The site addressed here, on 7,8-dihydroneopterin aldolase from Bacteroidales, mixes nonpolar side chains with exposed peptide backbone across helix, loop and strand. A binder must cover the greasy surface without leaving polar groups buried and unpaired. The binder is a 123-residue nanobody, numbered sequentially rather than by an antibody scheme.

Target sequence: MKTIEIALSDLHFHARHGVFKQENIVGNEFIVALNVRIPFTDGIDDDDLDATISYADLYDIIADEMKRPRKLLETVANDICLRICGKWPQILSGEITICKSTPPIPGITGSASVRLFF

Starting nanobody: QVQLVESGGGLVQAGGSLRLSCAASESISSLLVIGWFRQAPGPEREFVATIFLADGSTYYRNSVKGRFTISRDNAKNTVYLQMNNMKPEDTAVYYCAARRISFSENREEVGYWGQGTQVTVSS

Backbone model:
Amino acid sequence: MKTIEIALSDLHFHARHGVFKQENIVGNEFIVALNVRIPFTDGIDDDDLDATISYADLYDIIADEMKRPRKLLETVANDICLRICGKWPQILSGEITICKSTPPIPGITGSASVRLFF
Amino acid sequence: QVQLVESGGGLVQAGGSLRLSCAASESISSLLVIGWFRQAPGPEREFVATIFLADGSTYYRNSVKGRFTISRDNAKNTVYLQMNNMKPEDTAVYYCAARRISFSENREEVGYWGQGTQVTVSS
Repeated sequence: MKTIEIALSDLHFHARHGVFKQENIVGNEFIVALNVRIPFTDGIDDDDLDATISYADLYDIIADEMKRPRKLLETVANDICLRICGKWPQILSGEITICKSTPPIPGITGSASVRLFF
Repeated sequence: QVQLVESGGGLVQAGGSLRLSCAASESISSLLVIGWFRQAPGPEREFVATIFLADGSTYYRNSVKGRFTISRDNAKNTVYLQMNNMKPEDTAVYYCAARRISFSENREEVGYWGQGTQVTVSS
């Protein structure tokens, strides 16, 4: 079966997700990536916009969910997944990665991330 | 992991109807999406229909819109494909497939396929 992958990579957001009150006030830098797979259909051959998913529409969902502070990055990823799969039931599979660039962990010099497969 | 068992295949005359069932080994409310795919004589499997299990939203291949309906029964852990006004080109092995959400790095635990059921439409 032929499929198409639509991907958004290296999306930068300032957002207030986290379990600490300071994170919810000051915020952190996040990097988000999304890929989804859809069936390749005859509409693609005919240059039909309705045969695919607009990556602008995918971005708008991601950006909207990043605006609403949550304690867990898993919750953010899960909510994005449910919204995109609900809007486009033709999505066969995908992956969401949310990375907190500067997690508030004493001594850490790296980042922390969650990755959701669907 | 999740086992999917298709049933309801068989021989039907053109214009007739047939209902396929996909029984899951665990609650379908814990799955993200279930879909139907088919393989006619030839190498390529094709998409038929999907249902998003959180809200029941559906999507169909254009050639089956208006003729096929995907539905679910959460109590029976079963997804159905109702096929009406069938045509000889609908002849294929029909497969059920399901996906779930996972935070595991093992992607093989997110996708599952049934064994398939033969559907034959005679003219």

All structures and outcomes below are computed predictions that no measurement has verified. Each mutant is made from, and compared with, the best design so far, called the reference. Mutations are always in the nanobody.

The first mutant has histidine in place of Ser57, a CDR2 residue that grazes target Gly86 and Pro89. Following this mutation, the target is predicted to be bound far worse than by the reference. No reliable binding arrangement emerges, perhaps because an imidazole ring is too large so near the end of the target helix.

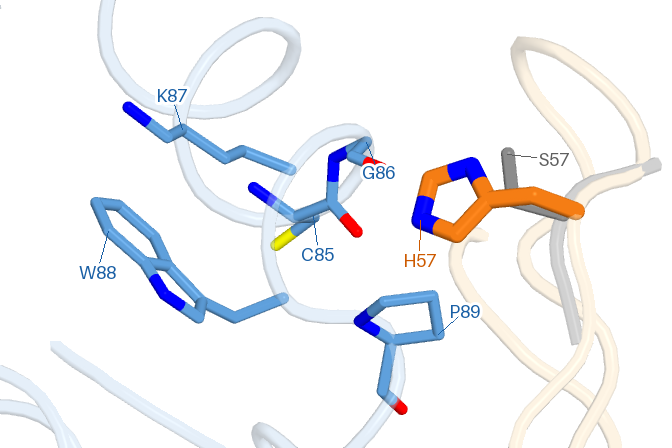
Histidine (orange) in place of Ser57 (gray), overlaid on the reference pose, with target Cys85 through Pro89 in blue. Dashes in these pictures mark polar contacts in a single prediction; the discussion ignores those that don't recur across predictions.

Arg99 in CDR3 hydrogen-bonds to the backbone of target Leu92 and Phe118 and rests against Ser93. If threonine is engineered in place of Arg99, the target is expected to find the nanobody a much looser partner. The complex becomes uncertain. Threonine is probably too short to reach the backbone groups that arginine engages.

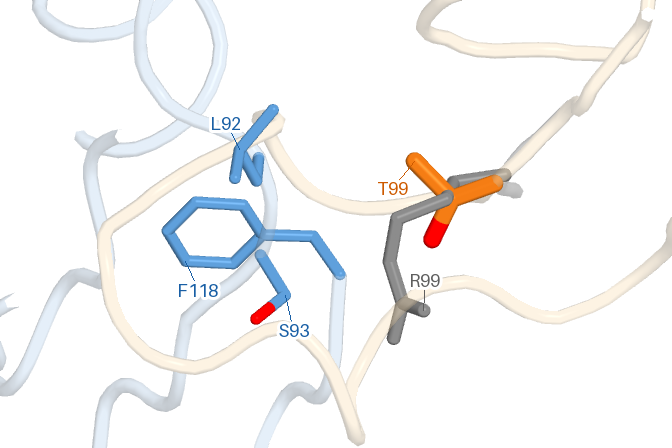
Threonine in place of Arg99, overlaid on the reference pose, with target Leu92, Ser93 and Phe118.

Ser102 in CDR3 shares a main-chain hydrogen bond with target Phe117. With leucine in place of Ser102, the modelled interface becomes far weaker, and the nanobody has no well-defined placement. Leucine has the same backbone groups as serine, so its bulk or the missing hydroxyl is the likely cause.

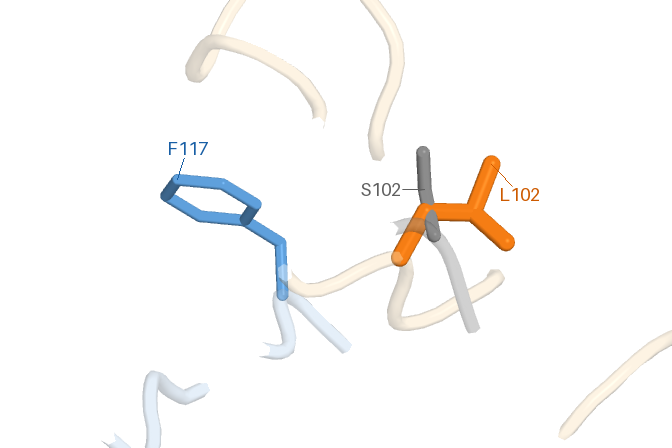
Leucine in place of Ser102, overlaid on the reference pose, with target Phe117.

Phenylalanine in place of Ser102 puts a flat ring at the same pairing with target Phe117. This mutant is predicted to engage the target far less strongly than the reference does. It too lacks a dependable bound structure, suggesting little room for a side chain where the backbones meet.

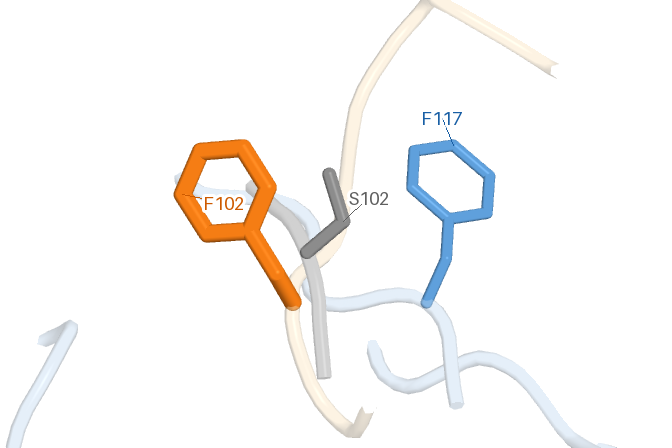
Phenylalanine in place of Ser102, overlaid on the reference pose, with target Phe117.

Val33 in CDR1 makes no persistent contact with the target. Introduced into the reference, lysine in place of Val33 produces a large gain in predicted binding, and this mutant becomes the reference. Lys33 hydrogen-bonds to the backbone of target Pro89 and Ile91. Its long, flexible chain probably delivers an ammonium group to loop carbonyls that valine can neither reach nor satisfy. Elsewhere, nanobody Phe47 gains contact with target Leu92, nanobody Glu105 meets target Phe117, and nanobody Arg107 no longer lies near the like-charged target Arg37.

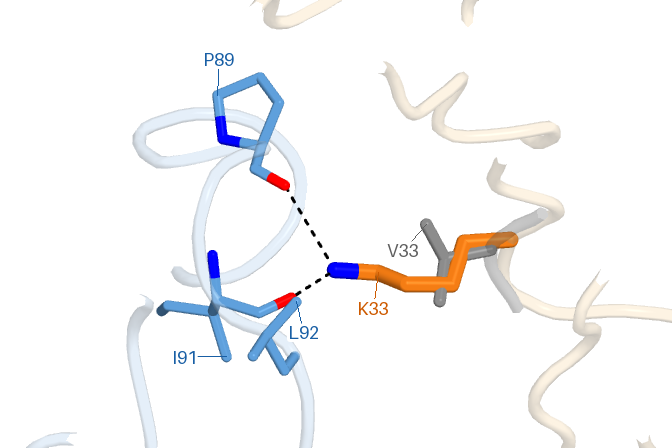
Lysine in place of Val33, with target Pro89, Ile91 and Leu92.

Phe52 in CDR2 lies across Leu82, Cys85 and Gly86 of the target helix. The outcome of leucine in place of Phe52 is a loss of predicted binding. Leu52 touches only Cys85. Nanobody Arg99 picks up target Ser93, but Lys33 loses its bond to target Pro89, and nanobody Val110 leaves target Phe118. Hydrophobicity alone seems insufficient: a ring can cover the flat surface over a glycine better than a branched chain can.

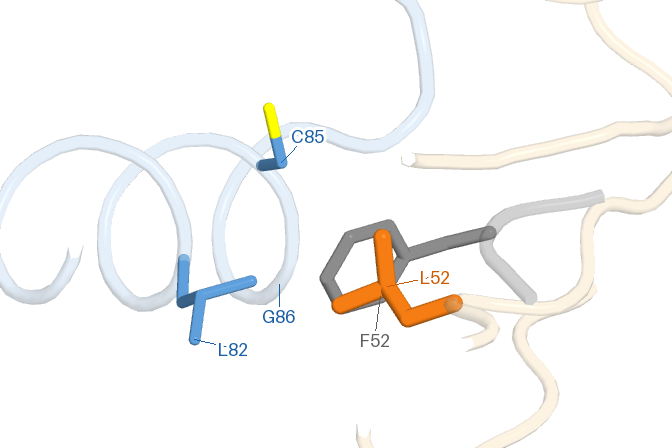
Leucine in place of Phe52, with target Leu82, Cys85 and Gly86.

Alanine in place of Phe52 leaves a methyl group facing the same helical patch. Following this mutation, the target is expected to be bound far worse than by the reference. Ala52 only brushes target Cys85, and Val110 again parts from target Phe118. Nanobody Ile101 gains contact with target Leu82, which apparently cannot make up for the missing ring.

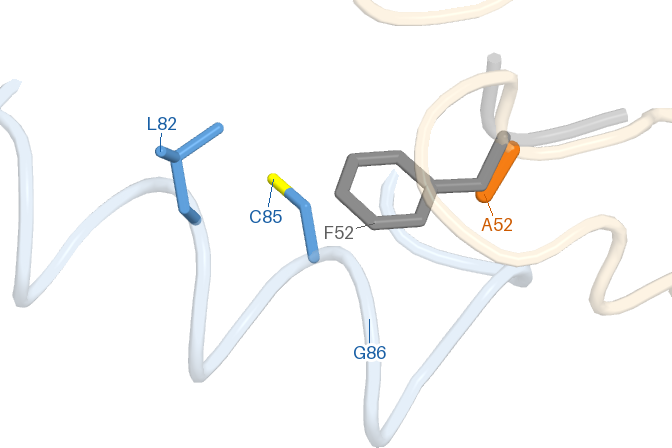
Alanine in place of Phe52, with target Leu82, Cys85 and Gly86.

Tryptophan in place of Phe52 offers a larger ring to target Leu82, Cys85 and Gly86. With it engineered in, the nanobody is a far looser partner in the model. Trp52 retains only Cys85. Nanobody Lys33 and Arg99 gain hydrogen bonds to the backbone of target Leu92, against which Lys33 also packs, but Lys33 releases target Pro89 and nanobody Leu32 loses target Cys81. The indole may be too large to sit as phenylalanine does, shifting the surrounding interface.

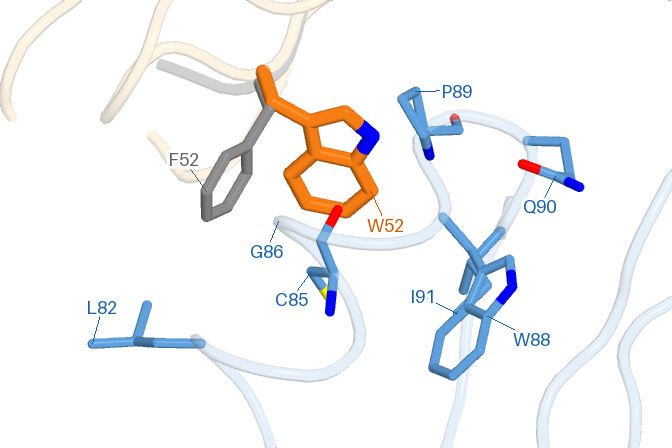
Tryptophan in place of Phe52, with target Leu82, Cys85, Gly86 and Trp88 through Ile91.

Phe103 in CDR3 rests on target Glu74 and Leu116. With leucine in place of Phe103, the computed interface becomes weaker. Leu103 keeps Leu116 but loses Glu74, while Arg99 gains contact with target Ser93. The shorter side chain seems unable to span helix and strand.

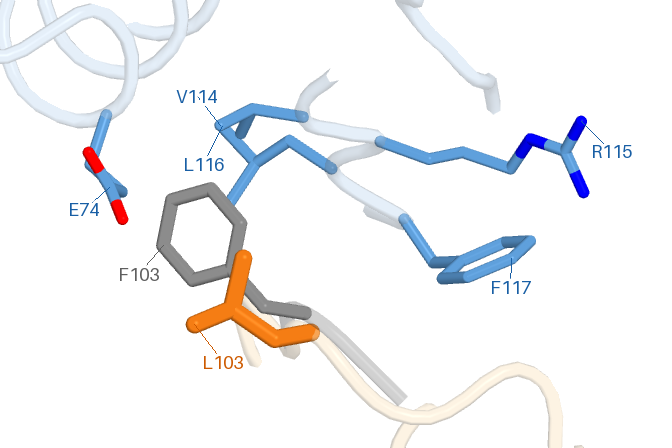
Leucine in place of Phe103, with target Glu74 and Val114 through Phe117.

Tyrosine in place of Phe103 adds a hydroxyl to the ring that touches target Glu74 and Leu116. This mutant is predicted to engage the target less strongly than the reference does. Yet both contacts survive, Tyr103 adds a hydrogen bond to the Glu74 backbone, and Arg99 meets target Ser93. The contacts do not explain the loss, although stripping water from the hydroxyl may cost more than the bond returns.

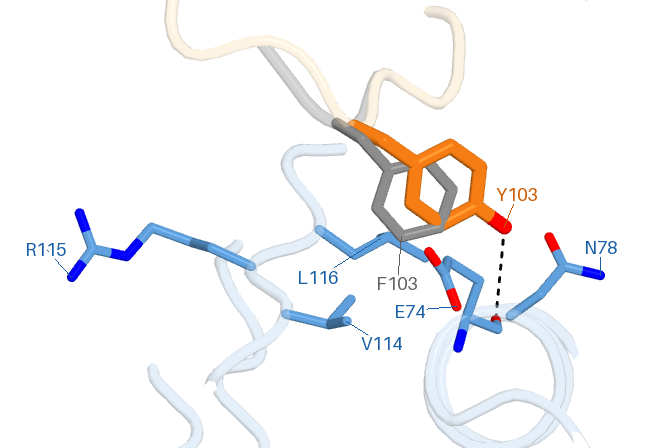
Tyrosine in place of Phe103, with target Glu74, Asn78 and Val114 through Leu116.

Arg107 in CDR3 has no lasting target contact in the reference. Introducing glutamate in place of Arg107 produces a gain in predicted binding, and the reference now carries both Lys33 and Glu107. Glu107 forms no stable contact either, so direct interactions offer no explanation. Longer-range electrostatics may contribute, since this position lies near target Arg37 in the starting design, although there it also forms a salt bridge with target Glu95.

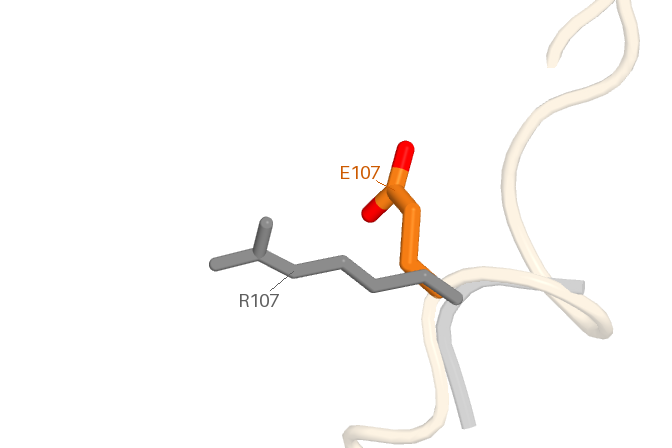
Glutamate in place of Arg107, with no target residue near enough to be drawn.

Asp55 in CDR2 makes only glancing contact with target Gly86. The outcome of glycine in place of Asp55 is no real change in predicted binding, and the mutation is not carried forward. Gly55 has no consistent target contact, while nanobody Thr50 settles against target Pro89 and nanobody Ser57 bonds to the Gly86 backbone. Either the aspartate contributes little or these adjustments offset its removal.

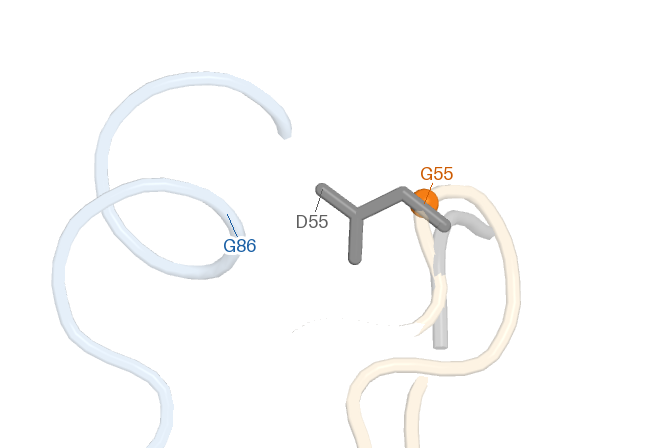
Glycine in place of Asp55, with target Gly86.

In the current reference, Arg99 hydrogen-bonds to the backbone of target Phe118. With phenylalanine in place of Arg99, the target is predicted to be bound far worse. No trustworthy complex results. A phenyl ring supplies bulk but no hydrogen-bond donor, which together with the threonine result suggests that both reach and polarity matter.

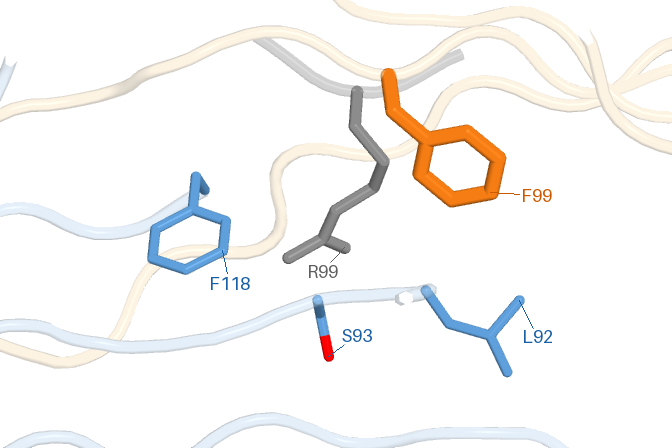
Phenylalanine in place of Arg99, with target Leu92, Ser93 and Phe118.

Proline in place of Ser102 alters the main chain that pairs with target Phe117. If it is engineered in, the target is expected to find the nanobody a much looser partner. The binding geometry is unresolved. Proline lacks an amide hydrogen and restricts backbone angles, which could disrupt the pairing in addition to any effect of losing serine's side chain.

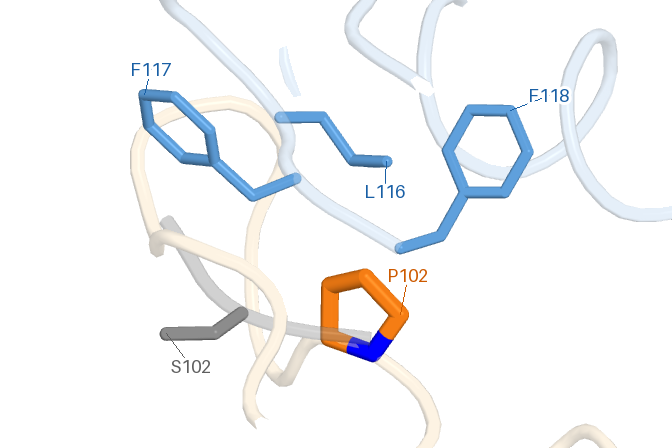
Proline in place of Ser102, overlaid on the reference pose, with target Leu116, Phe117 and Phe118.

Isoleucine in place of Ser102 brings a branched, strand-favoring residue opposite target Phe117. Under this mutation, the modelled interface becomes far weaker. The main-chain hydrogen bond persists, so the contacts leave the loss unexplained. Taken with leucine, phenylalanine and proline, the result suggests that the loop depends on serine's small size or its hydroxyl.

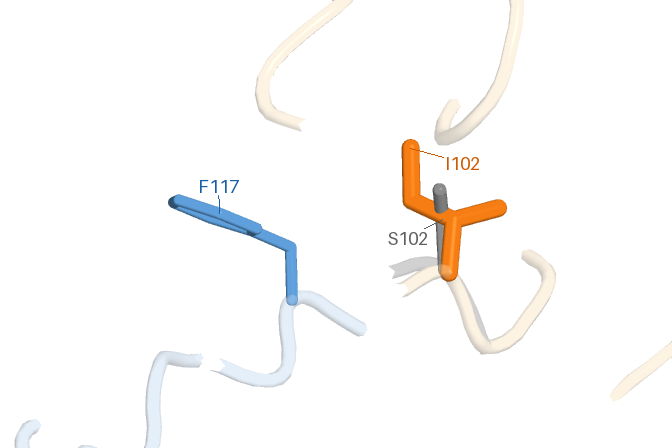
Isoleucine in place of Ser102, with target Phe117.

Aspartate in place of Phe52 exchanges the ring on target Leu82, Cys85 and Gly86 for a carboxylate. This mutant is computed to engage the target far less strongly than the reference does, and it cannot be placed with confidence. Aspartate probably forfeits the nonpolar packing while adding a charge that is costly to bury.

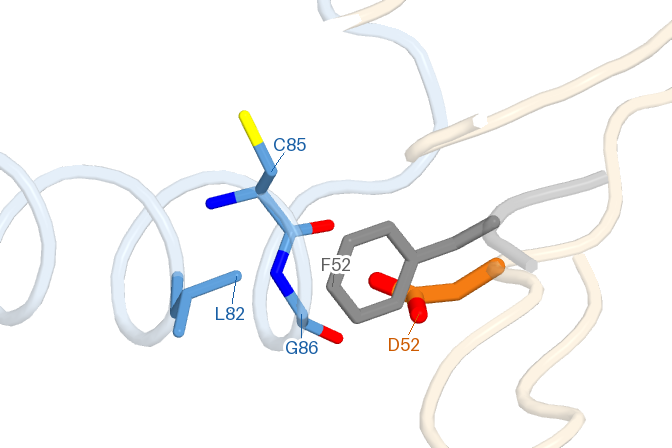
Aspartate in place of Phe52, with target Leu82, Cys85 and Gly86.

Ser104 in CDR3 lightly touches target Phe117. Introduced into the reference, phenylalanine in place of Ser104 produces a large loss in predicted binding. The new ring also merely skims Phe117, so the contacts give no clear cause. Its bulk may disturb the shape of CDR3.

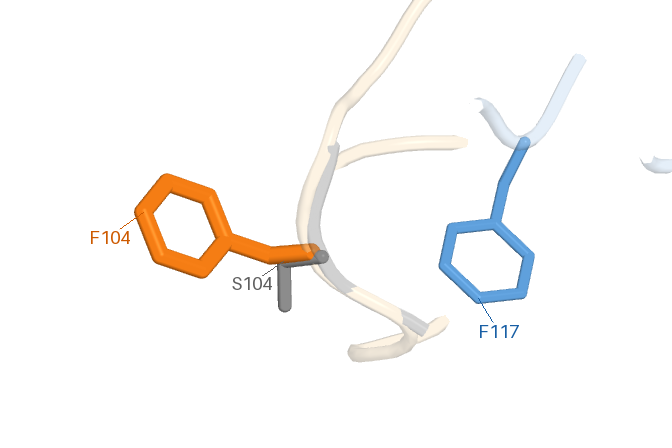
Phenylalanine in place of Ser104, with target Phe117.

The best design overall has lysine in place of Val33 and glutamate in place of Arg107. It is predicted to bind far better than the starting nanobody, and its interface is modelled with confidence.

Final nanobody: QVQLVESGGGLVQAGGSLRLSCAASESISSLLKIGWFRQAPGPEREFVATIFLADGSTYYRNSVKGRFTISRDNAKNTVYLQMNNMKPEDTAVYYCAARRISFSENEEEVGYWGQGTQVTVSS

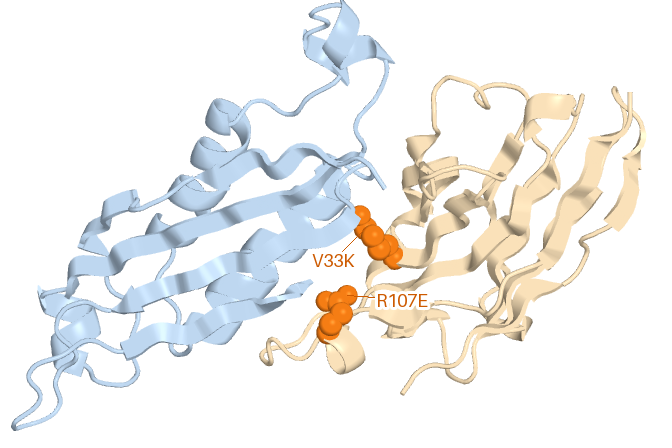
The whole final complex, with the target pale blue, the nanobody pale orange, and nanobody Lys33 and Glu107 as orange spheres.

The predictions favor a binder that satisfies this target's exposed backbone. Long, positively charged hydrogen-bond donors suit nanobody positions 33 and 99, where lysine reaches target Ile91 and arginine reaches target Phe118 in the final design. Serine is preferred at 102, where the main chain pairs with target Phe117. For nonpolar packing, phenylalanine is favored both at 52, over target Leu82, Cys85 and Gly86, and at 103, between target Glu74 and Leu116. Glutamate is preferred to arginine at 107 despite making no steady contact. Further packing comes from nanobody residues including Leu32, Phe37, Phe47, Tyr59, Ile101 and Val110, and Glu105 forms a salt bridge with target Arg115, but these positions are untested.

The predictions disfavor short or nonpolar replacements at 99, bulky residues or proline at 102, and rings in place of the serines at 57 and 104. They also disfavor shrinking, enlarging or charging Phe52, and exchanging Phe103 for even such close relatives as leucine or tyrosine.